# Nanobody design against a Clostridium DNA-binding protein

The target is a DNA-binding protein from Clostridium, possibly a single domain of it.

Target sequence: MSKSTIVYKTREVAEMTKKPVATITNEIRKGNIKATKVGKEYLIPQIELYRFLGIETTPQDMDRELYIKDLENKIRVYEFKIKSLKNAIESVENVLRY

Starting nanobody, numbered sequentially along the chain: QVQLVESGGGLVQAGGSLRLSCAASGFAVSDANTYWYRQAPGKEREWVAAIYRVWGYTRYADSVKGRFTISRDNAKNTVYLQMNSLKPEDTAVYYCNVRYKNPGGRKEEYWGQGTQVTVSA

Computed backbone of the complex, before any changes:
Amino acid sequence: MSKSTIVYKTREVAEMTKKPVATITNEIRKGNIKATKVGKEYLIPQIELYRFLGIETTPQDMDRELYIKDLENKIRVYEFKIKSLKNAIESVENVLRY
Amino acid sequence: QVQLVESGGGLVQAGGSLRLSCAASGFAVSDANTYWYRQAPGKEREWVAAIYRVWGYTRYADSVKGRFTISRDNAKNTVYLQMNSLKPEDTAVYYCNVRYKNPGGRKEEYWGQGTQVTVSA
């Protein structure tokens, strides 16, 4: 499961999307498609292309590593909310002890 | 006030063709990703085809690739699924699904009522 780094050249993206190469490079220069320039070429990670195109990720269509990361981020958010509620409860308890 | 109305389903013999329509109101189809799903009796709902907001990029499930074509008519605010070379295993209720990010940044999802497609041997 180490295929999370699939990358495309600009020409490959142009073929996939049926758009001119210049259109792809313009979107990269605008910052709408995130890519790494290596020499004279842009390398476009699949995840960034899919994000630009609005291709939603599901457990079936998503790289498992990216799905796990998304779930971990959600868990961290919930853990923060739980901690915040516990702190609020302790504050109420302290007031009531008087 | 979003509504999706599917139509075009029916009974057809194997090898035949049908064109499903998903007429939308309450948003522009060009602003949304539109999906077709299908569900056969006793099976889980499965994805069939998608047309994406950006560049009208299309994707298909392997089982329908080359036989089905999804398209979008922005003037009629309608998404179509052209189904050719139909097989009995294509028999299912077909659902239009729209996923749209509203101006507030929240993702909204809407389903149509479904239209029955029956392919006889």

All structures and binding effects described here come from computation, not measurement.

## Round 1: Ala28→Thr, Trp55→Phe

The binder's Ala28, in CDR1, has no lasting target contact. Its Trp55, in CDR2, lies against the target's Thr17, Lys19, Thr23, Ile24, Glu27, Phe52 and Leu53.

The variant ranks far worse, and the starting design stays. The model cannot place the variant reliably. Phenylalanine may be too small to cover the tryptophan's broad patch, though Thr28 could also contribute.

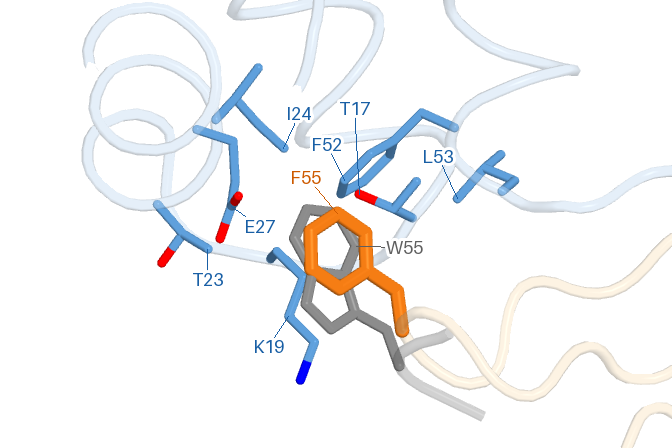
Trp55→Phe beside target Thr17, Ile24, Phe52 and Leu53, with the old side chain gray, the new one orange and target residues blue. Each close-up shows one of several predicted models, with close polar atoms joined by dashes; the text goes by what most predictions agree on, which may be fewer bonds.

## Round 2: Val54→Phe, Tyr57→Met

Both positions are in CDR2. Val54 touches the target's Phe52 and Leu53, while Tyr57 rests on its Thr17, Leu53 and Ile55.

By the model, this variant is much less likely to bind, and it is dropped. No dependable binding mode emerges. A bulky ring at 54 may crowd the target, or flexible methionine may replace a flat ring poorly.

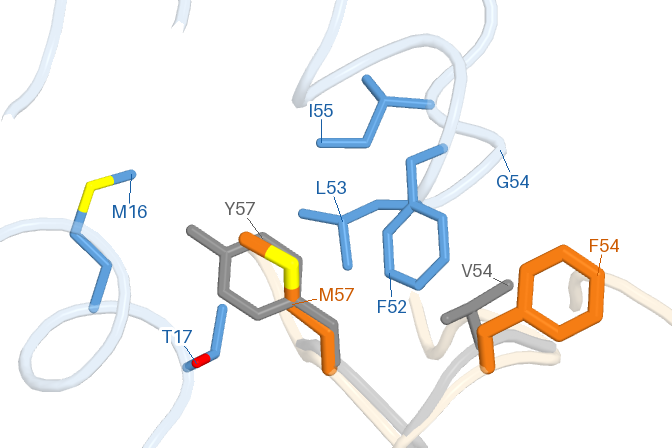
Val54→Phe and Tyr57→Met, laid onto the earlier pose, near target Thr17, Phe52, Leu53 and Ile55.

## Round 3: Asn97→Leu, Glu109→Val

Two polar CDR3 residues, neither in steady contact with the target, become hydrophobic.

The pair ranks better and becomes the best design so far. The pose shifts, with Leu97 meeting the target's Leu66 and Val109 its Met62. The binder's Tyr35 also reaches Met62, while framework Tyr37 touches Leu66 and hydrogen-bonds to the target's Asp63. The gain probably comes from burying this helix's nonpolar face.

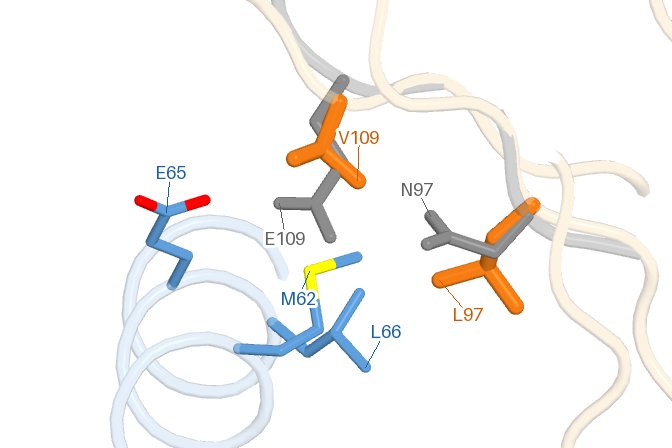
Asn97→Leu and Glu109→Val, with the old binder laid onto the new pose, near target Met62, Glu65 and Leu66.

## Round 4: Asn33→Phe, Arg59→Val, Arg99→Ser

Asn33 in CDR1 grazes the target's Gly54 and Glu56, and Arg59 in CDR2 leans on its Ile55. Arg99 in CDR3 touches target Met62 and forms salt bridges with Glu56 and Glu65.

These changes are expected to reduce affinity sharply and are discarded. The variant's placement is uncertain. Losing two positive charges near an acidic surface is a plausible cause, as is crowding by Phe33.

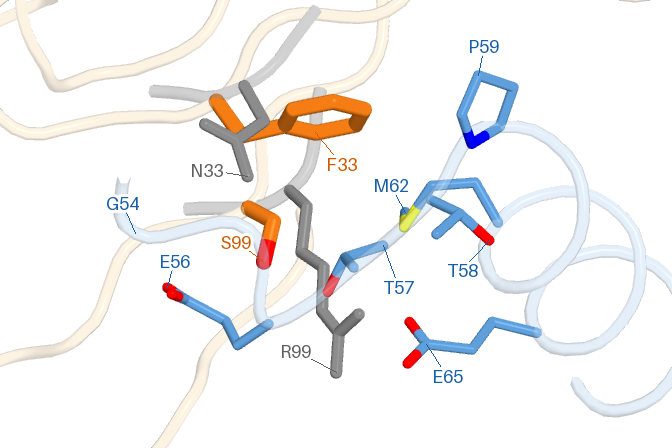
Asn33→Phe and Arg99→Ser near target Gly54, Glu56, Met62 and Glu65.

## Round 5: Tyr35→Asn, Tyr52→Met, Val109→Ile

Tyr35 in CDR1 hydrogen-bonds to the target's Glu56 and lies against it and Met62. Tyr52 in CDR2 covers target Gly54 and Ile55, and Val109 touches Met62.

The result ranks lower than the best design so far. Met52 retains the tyrosine's partners, but Asn35 keeps only Met62, and Ile109 meets target Glu65 instead. The binder's Tyr37 loses Asp63 and Leu66, suggesting a looser fit along the helix.

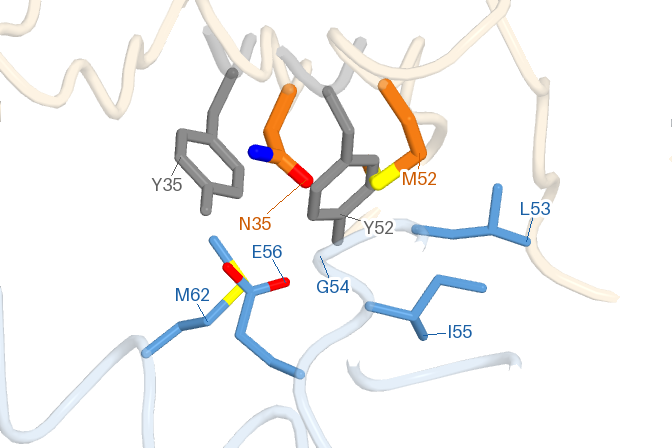
Tyr35→Asn and Tyr52→Met near target Gly54, Ile55, Glu56 and Met62.

## Round 6: Tyr35→Glu, Tyr52→Ile

The same tyrosines change: Tyr35, which contacts the target's Glu56 and Met62, and Tyr52, which contacts its Gly54 and Ile55.

This combination ranks far worse and is set aside. The model finds no trustworthy complex. Glu35 would bring a negative charge close to target Glu56, and branched isoleucine may fit the target loop less well than a ring.

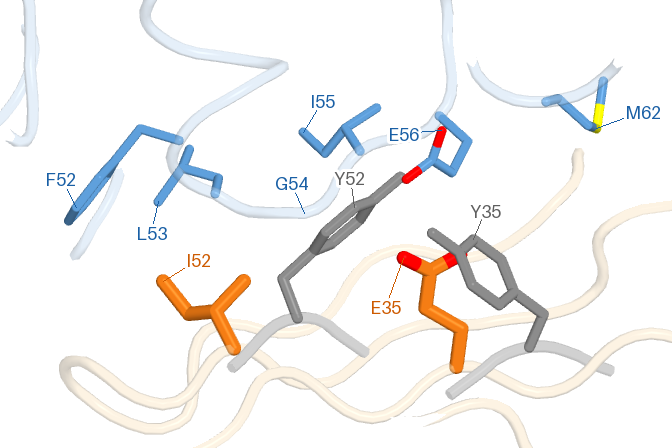
Tyr35→Glu and Tyr52→Ile beside target Gly54, Ile55, Glu56 and Met62.

## Round 7: Leu97→Asn, Arg106→Glu

Leu97, which touches the target's Leu66, reverts to asparagine. Arg106, also in CDR3, has no persistent partner on the target.

The model rates the variant less likely to bind, so the round 3 design stands. Neither new residue makes a stable contact, and the binder's Tyr37 again loses Asp63 and Leu66. Leucine probably helps seat the helix, although the charge reversal at 106 may matter too.

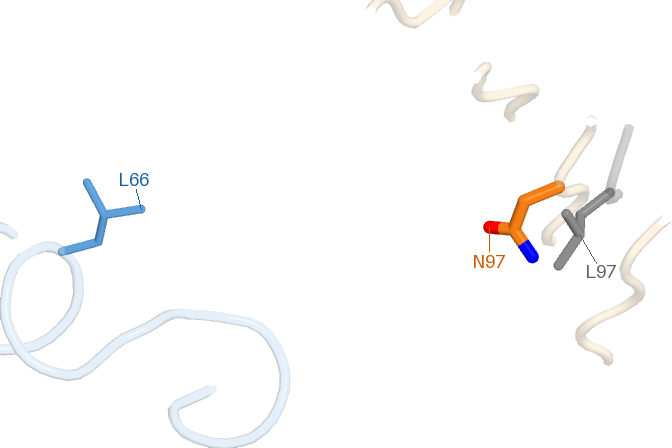
Leu97→Asn next to target Leu66.

## Round 8: Tyr35→Ala, Tyr52→Leu

Aliphatic side chains replace Tyr35, beside the target's Glu56 and Met62, and Tyr52, over its Gly54 and Ile55.

A much lower ranking rules the pair out. No convincing pose is predicted. Every attempt so far to remove both rings has cost something, which suggests that at least one supplies needed surface.

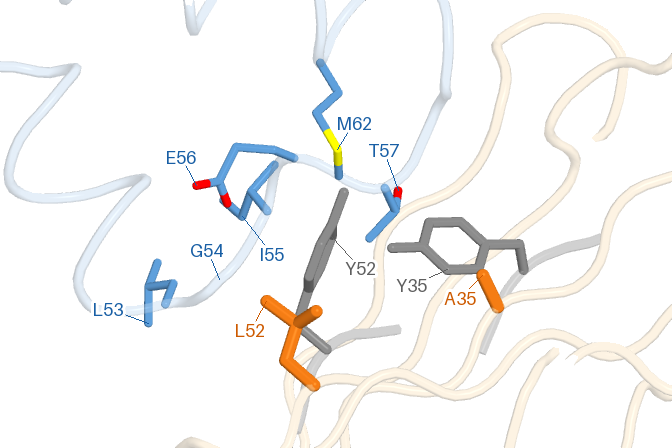
Tyr35→Ala and Tyr52→Leu near target Gly54, Ile55, Glu56 and Met62.

## Round 9: Trp55→Leu, Val109→Thr

Trp55 spans the target patch that includes Thr17, Ile24, Phe52 and Leu53. Val109 sits against target Met62.

A large drop in affinity is expected, and neither change is kept. The model cannot settle on a pose. Leucine is hydrophobic but much smaller than tryptophan, and threonine puts a hydroxyl at a nonpolar contact, so both may weaken packing.

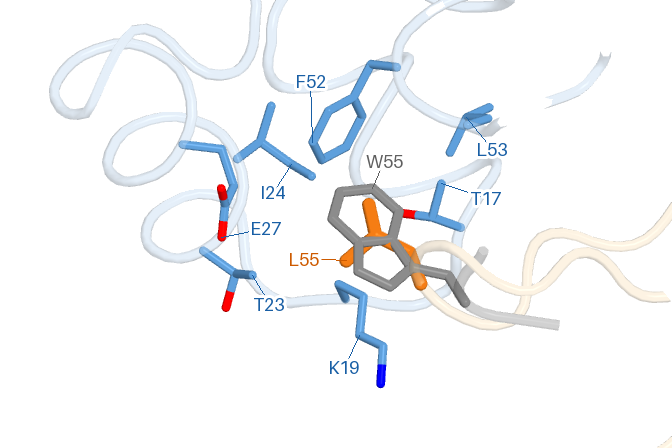
Trp55→Leu among target Thr17, Ile24, Glu27, Phe52 and Leu53.

## Round 10: Leu97→Ile, Val109→Glu

Leu97 and Val109 contact the target's Leu66 and Met62, respectively.

The variant ranks worse and is not carried forward. Ile97 touches Met62 instead of Leu66, and Glu109 forms a salt bridge with target Lys69. That probably exposed charge pair does not seem to compensate for the altered hydrophobic packing.

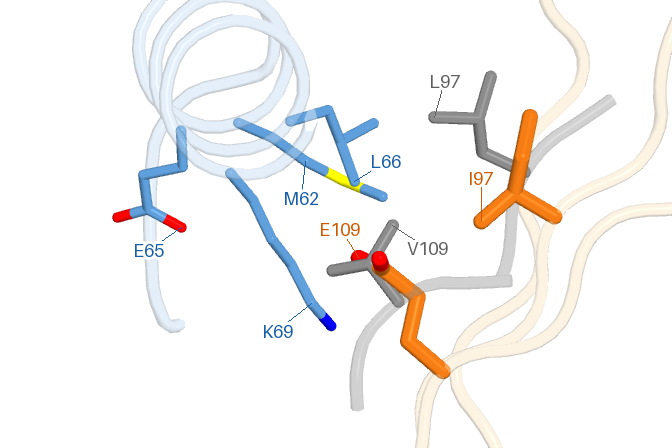
Leu97→Ile and Val109→Glu near target Met62, Glu65, Leu66 and Lys69.

## Round 11: Tyr35→Phe, Tyr57→Phe, Arg59→Trp

Tyr35 contacts the target's Glu56 and Met62, and Tyr57 its Thr17, Leu53 and Ile55. Arg59 touches only target Ile55.

Together these changes are expected to enhance affinity, giving a new best design so far. Trp59 spreads across the target's Tyr50, Ile55, Thr58 and Pro59, while Phe57 adds Met16. Phe35 gives up Glu56 and lies against Thr57 and Met62. The binder's Tyr52 trades its Gly54 contact for a hydrogen bond to the Thr57 backbone, and framework Arg45 forms a salt bridge with target Asp70. Broader aromatic coverage is a likely explanation, though no single change can be credited.

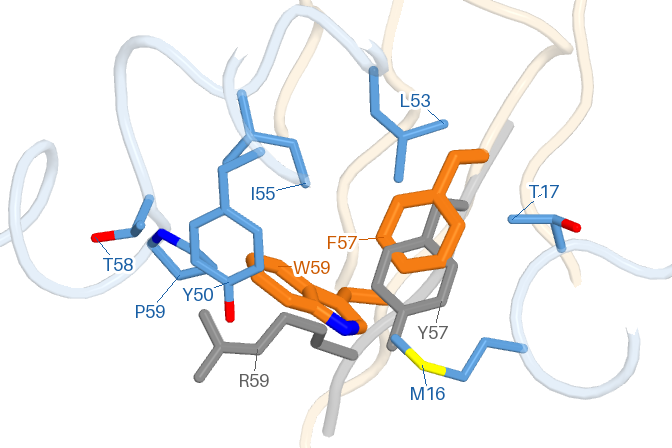
Tyr57→Phe and Arg59→Trp near target Met16, Tyr50, Leu53, Ile55 and Pro59.

## Round 12: Arg53→Gln, Arg99→Lys

Arg53 in CDR2 forms a salt bridge with the target's Glu56. Arg99 lies against target Glu65 and pairs with its charge.

This variant ranks higher and takes over as the best design so far. Lys99 keeps the Glu65 salt bridge and also touches target Met62, while Gln53 only brushes Leu53 and Gly54. The binder's Asn33 gains hydrogen bonds to the backbone of Glu56 and Thr57, and its Val54 bonds backbone to backbone with Leu53. Tyr37 loses a bond to the Asp63 backbone. The smaller side chains may let the binder settle closer to the target loop.

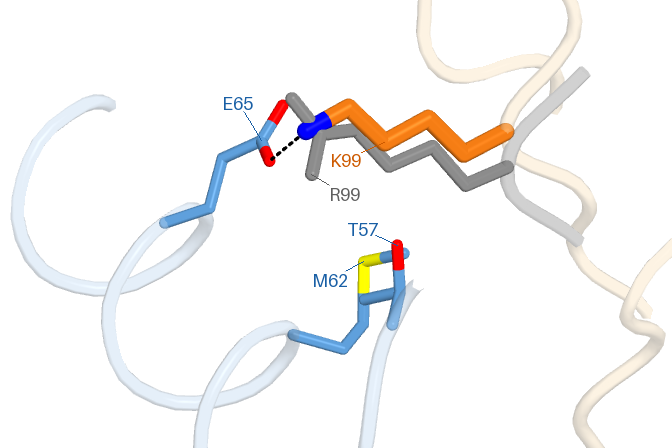
Arg99→Lys near target Thr57, Met62 and Glu65.

## Round 13: Trp55→Phe, Phe57→Glu

Trp55 covers its broad patch, including target Ile24 and Phe52. Nearby, Phe57 rests on the target's Met16, Thr17, Leu53 and Ile55.

Binding is far less likely, by the model, and the changes are rejected. The predicted complex is unreliable. Besides the smaller ring at 55, placing a carboxylate on a mostly nonpolar surface is probably costly.

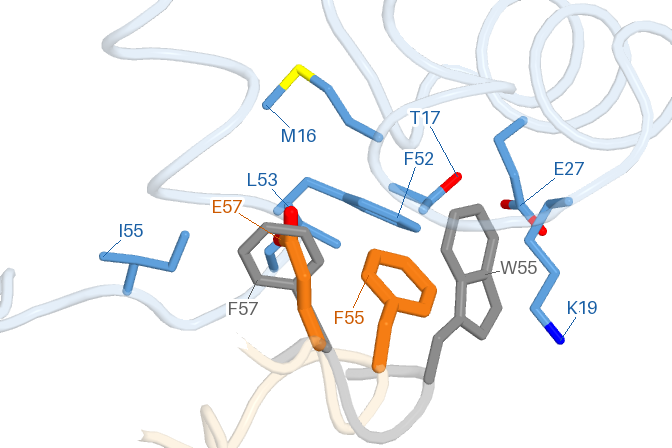
Trp55→Phe and Phe57→Glu, laid onto the earlier pose, near target Met16, Thr17, Phe52, Leu53 and Ile55.

## Round 14: Phe35→Leu, Val54→His

Phe35 touches the target's Thr57 and Met62. Val54 contacts target Phe52 and Leu53 and shares a backbone hydrogen bond with the latter.

The pair ranks lower, leaving the round 12 design in place. His54 preserves the valine's contacts, but Leu35 keeps only Met62. The binder's Asn33 loses its bonds to Glu56 and Thr57, and Trp55 loses Leu53. Either change might disturb the fit against the target loop.

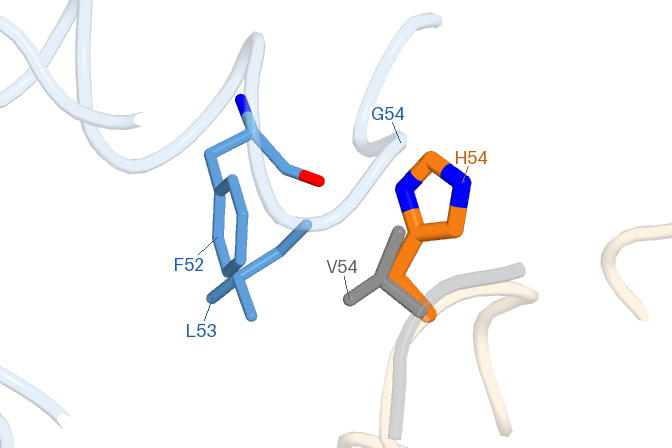
Val54→His beside target Phe52, Leu53 and Gly54.

## Round 15: Trp55→Phe, Leu97→Asn

Trp55 lies on the patch around target Ile24 and Phe52, while Leu97 now touches both Met62 and Leu66 of the target.

The variant ranks far worse and is dropped. Its position on the target is poorly defined, perhaps because two separate hydrophobic contacts are weakened at once.

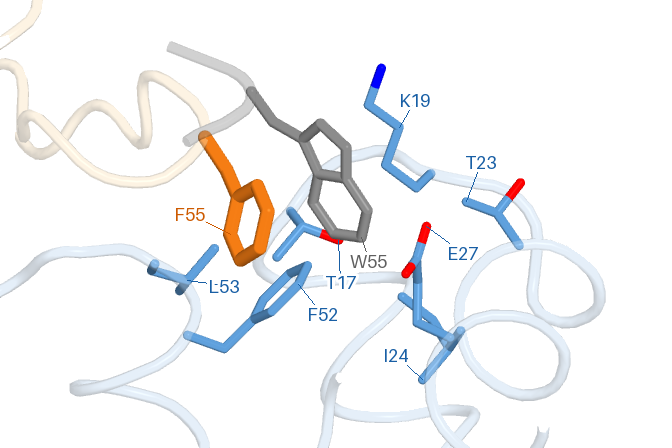
Trp55→Phe, laid onto the earlier pose, near target Thr17, Ile24, Phe52 and Leu53.

## Round 16: Gln53→Arg, Trp55→Phe

Gln53, in light contact with the target's Leu53 and Gly54, reverts to arginine. Trp55 still spans the patch from target Thr17 to Phe52 and Leu53.

The changes are expected to reduce affinity greatly and are not kept. Again the model offers no reliable pose. Earlier designs docked well with Arg53, so losing the tryptophan is the likelier cause.

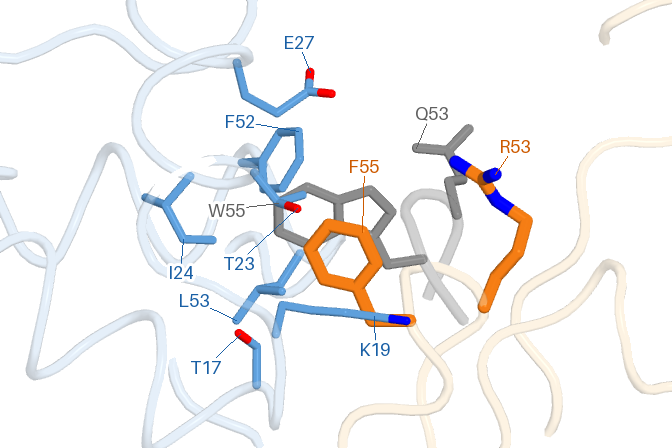
Gln53→Arg and Trp55→Phe with target Thr17, Ile24, Glu27, Phe52 and Leu53.

## Round 17: Trp59→Arg, Val109→Ser

Trp59 covers the target's Tyr50, Ile55, Thr58 and Pro59, and Val109 touches its Met62.

This variant ranks much lower than the best design so far. Arg59 retains only Ile55 and Pro59, and Ser109 makes no lasting contact. The binder's Asn33 also loses its hydrogen bonds to the backbone of target Gly54, Glu56 and Thr57. Reduced nonpolar coverage probably loosens the wider interface.

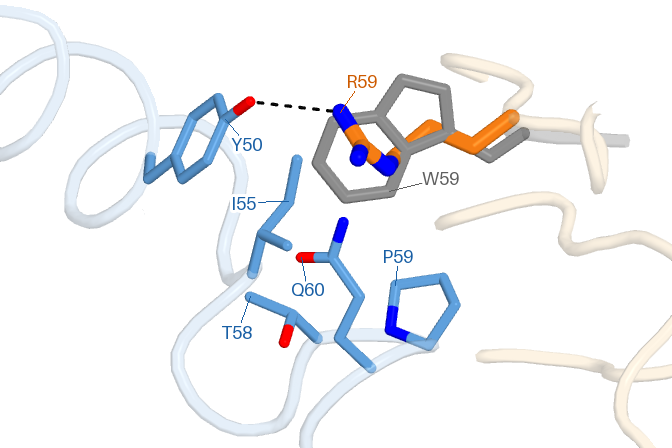
Trp59→Arg near target Tyr50, Ile55, Thr58 and Pro59.

## The final design

The best design overall comes from round 12. It ranks far better than the start and has a confidently predicted interface. It carries Tyr35→Phe, Arg53→Gln, Tyr57→Phe, Arg59→Trp, Asn97→Leu, Arg99→Lys and Glu109→Val.

Final sequence: QVQLVESGGGLVQAGGSLRLSCAASGFAVSDANTFWYRQAPGKEREWVAAIYQVWGFTWYADSVKGRFTISRDNAKNTVYLQMNSLKPEDTAVYYCLVKYKNPGGRKEVYWGQGTQVTVSA

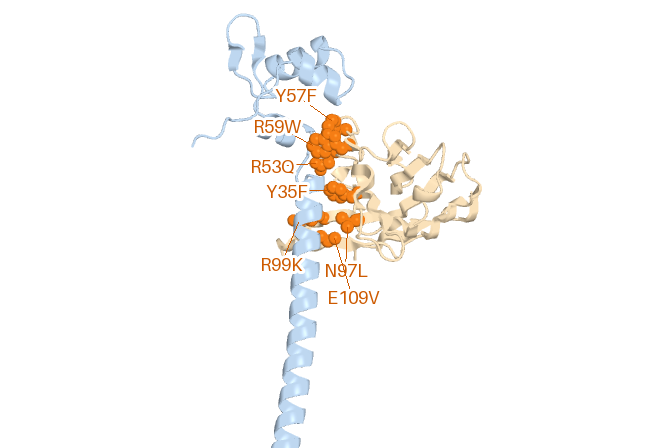
The final complex, with the target pale blue, the binder pale orange and side chains that differ from the start as orange spheres.

## What this target wants from a binder

The predictions favor an aromatic CDR2, though changes were always tested in combination. The binder's Trp55 covers the patch around target Ile24 and Phe52, and every variant lacking it ranks far worse. Beside it, compact Val54 and the rings of Tyr52, Phe57 and Trp59 surround the target's Leu53 and Ile55.

Over the target's Met62 and Leu66, the model prefers nonpolar Phe35, Leu97 and Val109, supported by framework Tyr37 and Trp111. Polar groups fit where they have partners: Asn33 bonds to the target loop's backbone, while the binder's Arg45, Lys99 and Lys107 pair with target Asp70, Glu65 and Glu56, respectively.

The predictions argue against shrinking Trp55, enlarging Val54, removing the rings at 35, 52, 57 or 59, and putting polar or acidic side chains at 97 or 109, even when a new salt bridge results.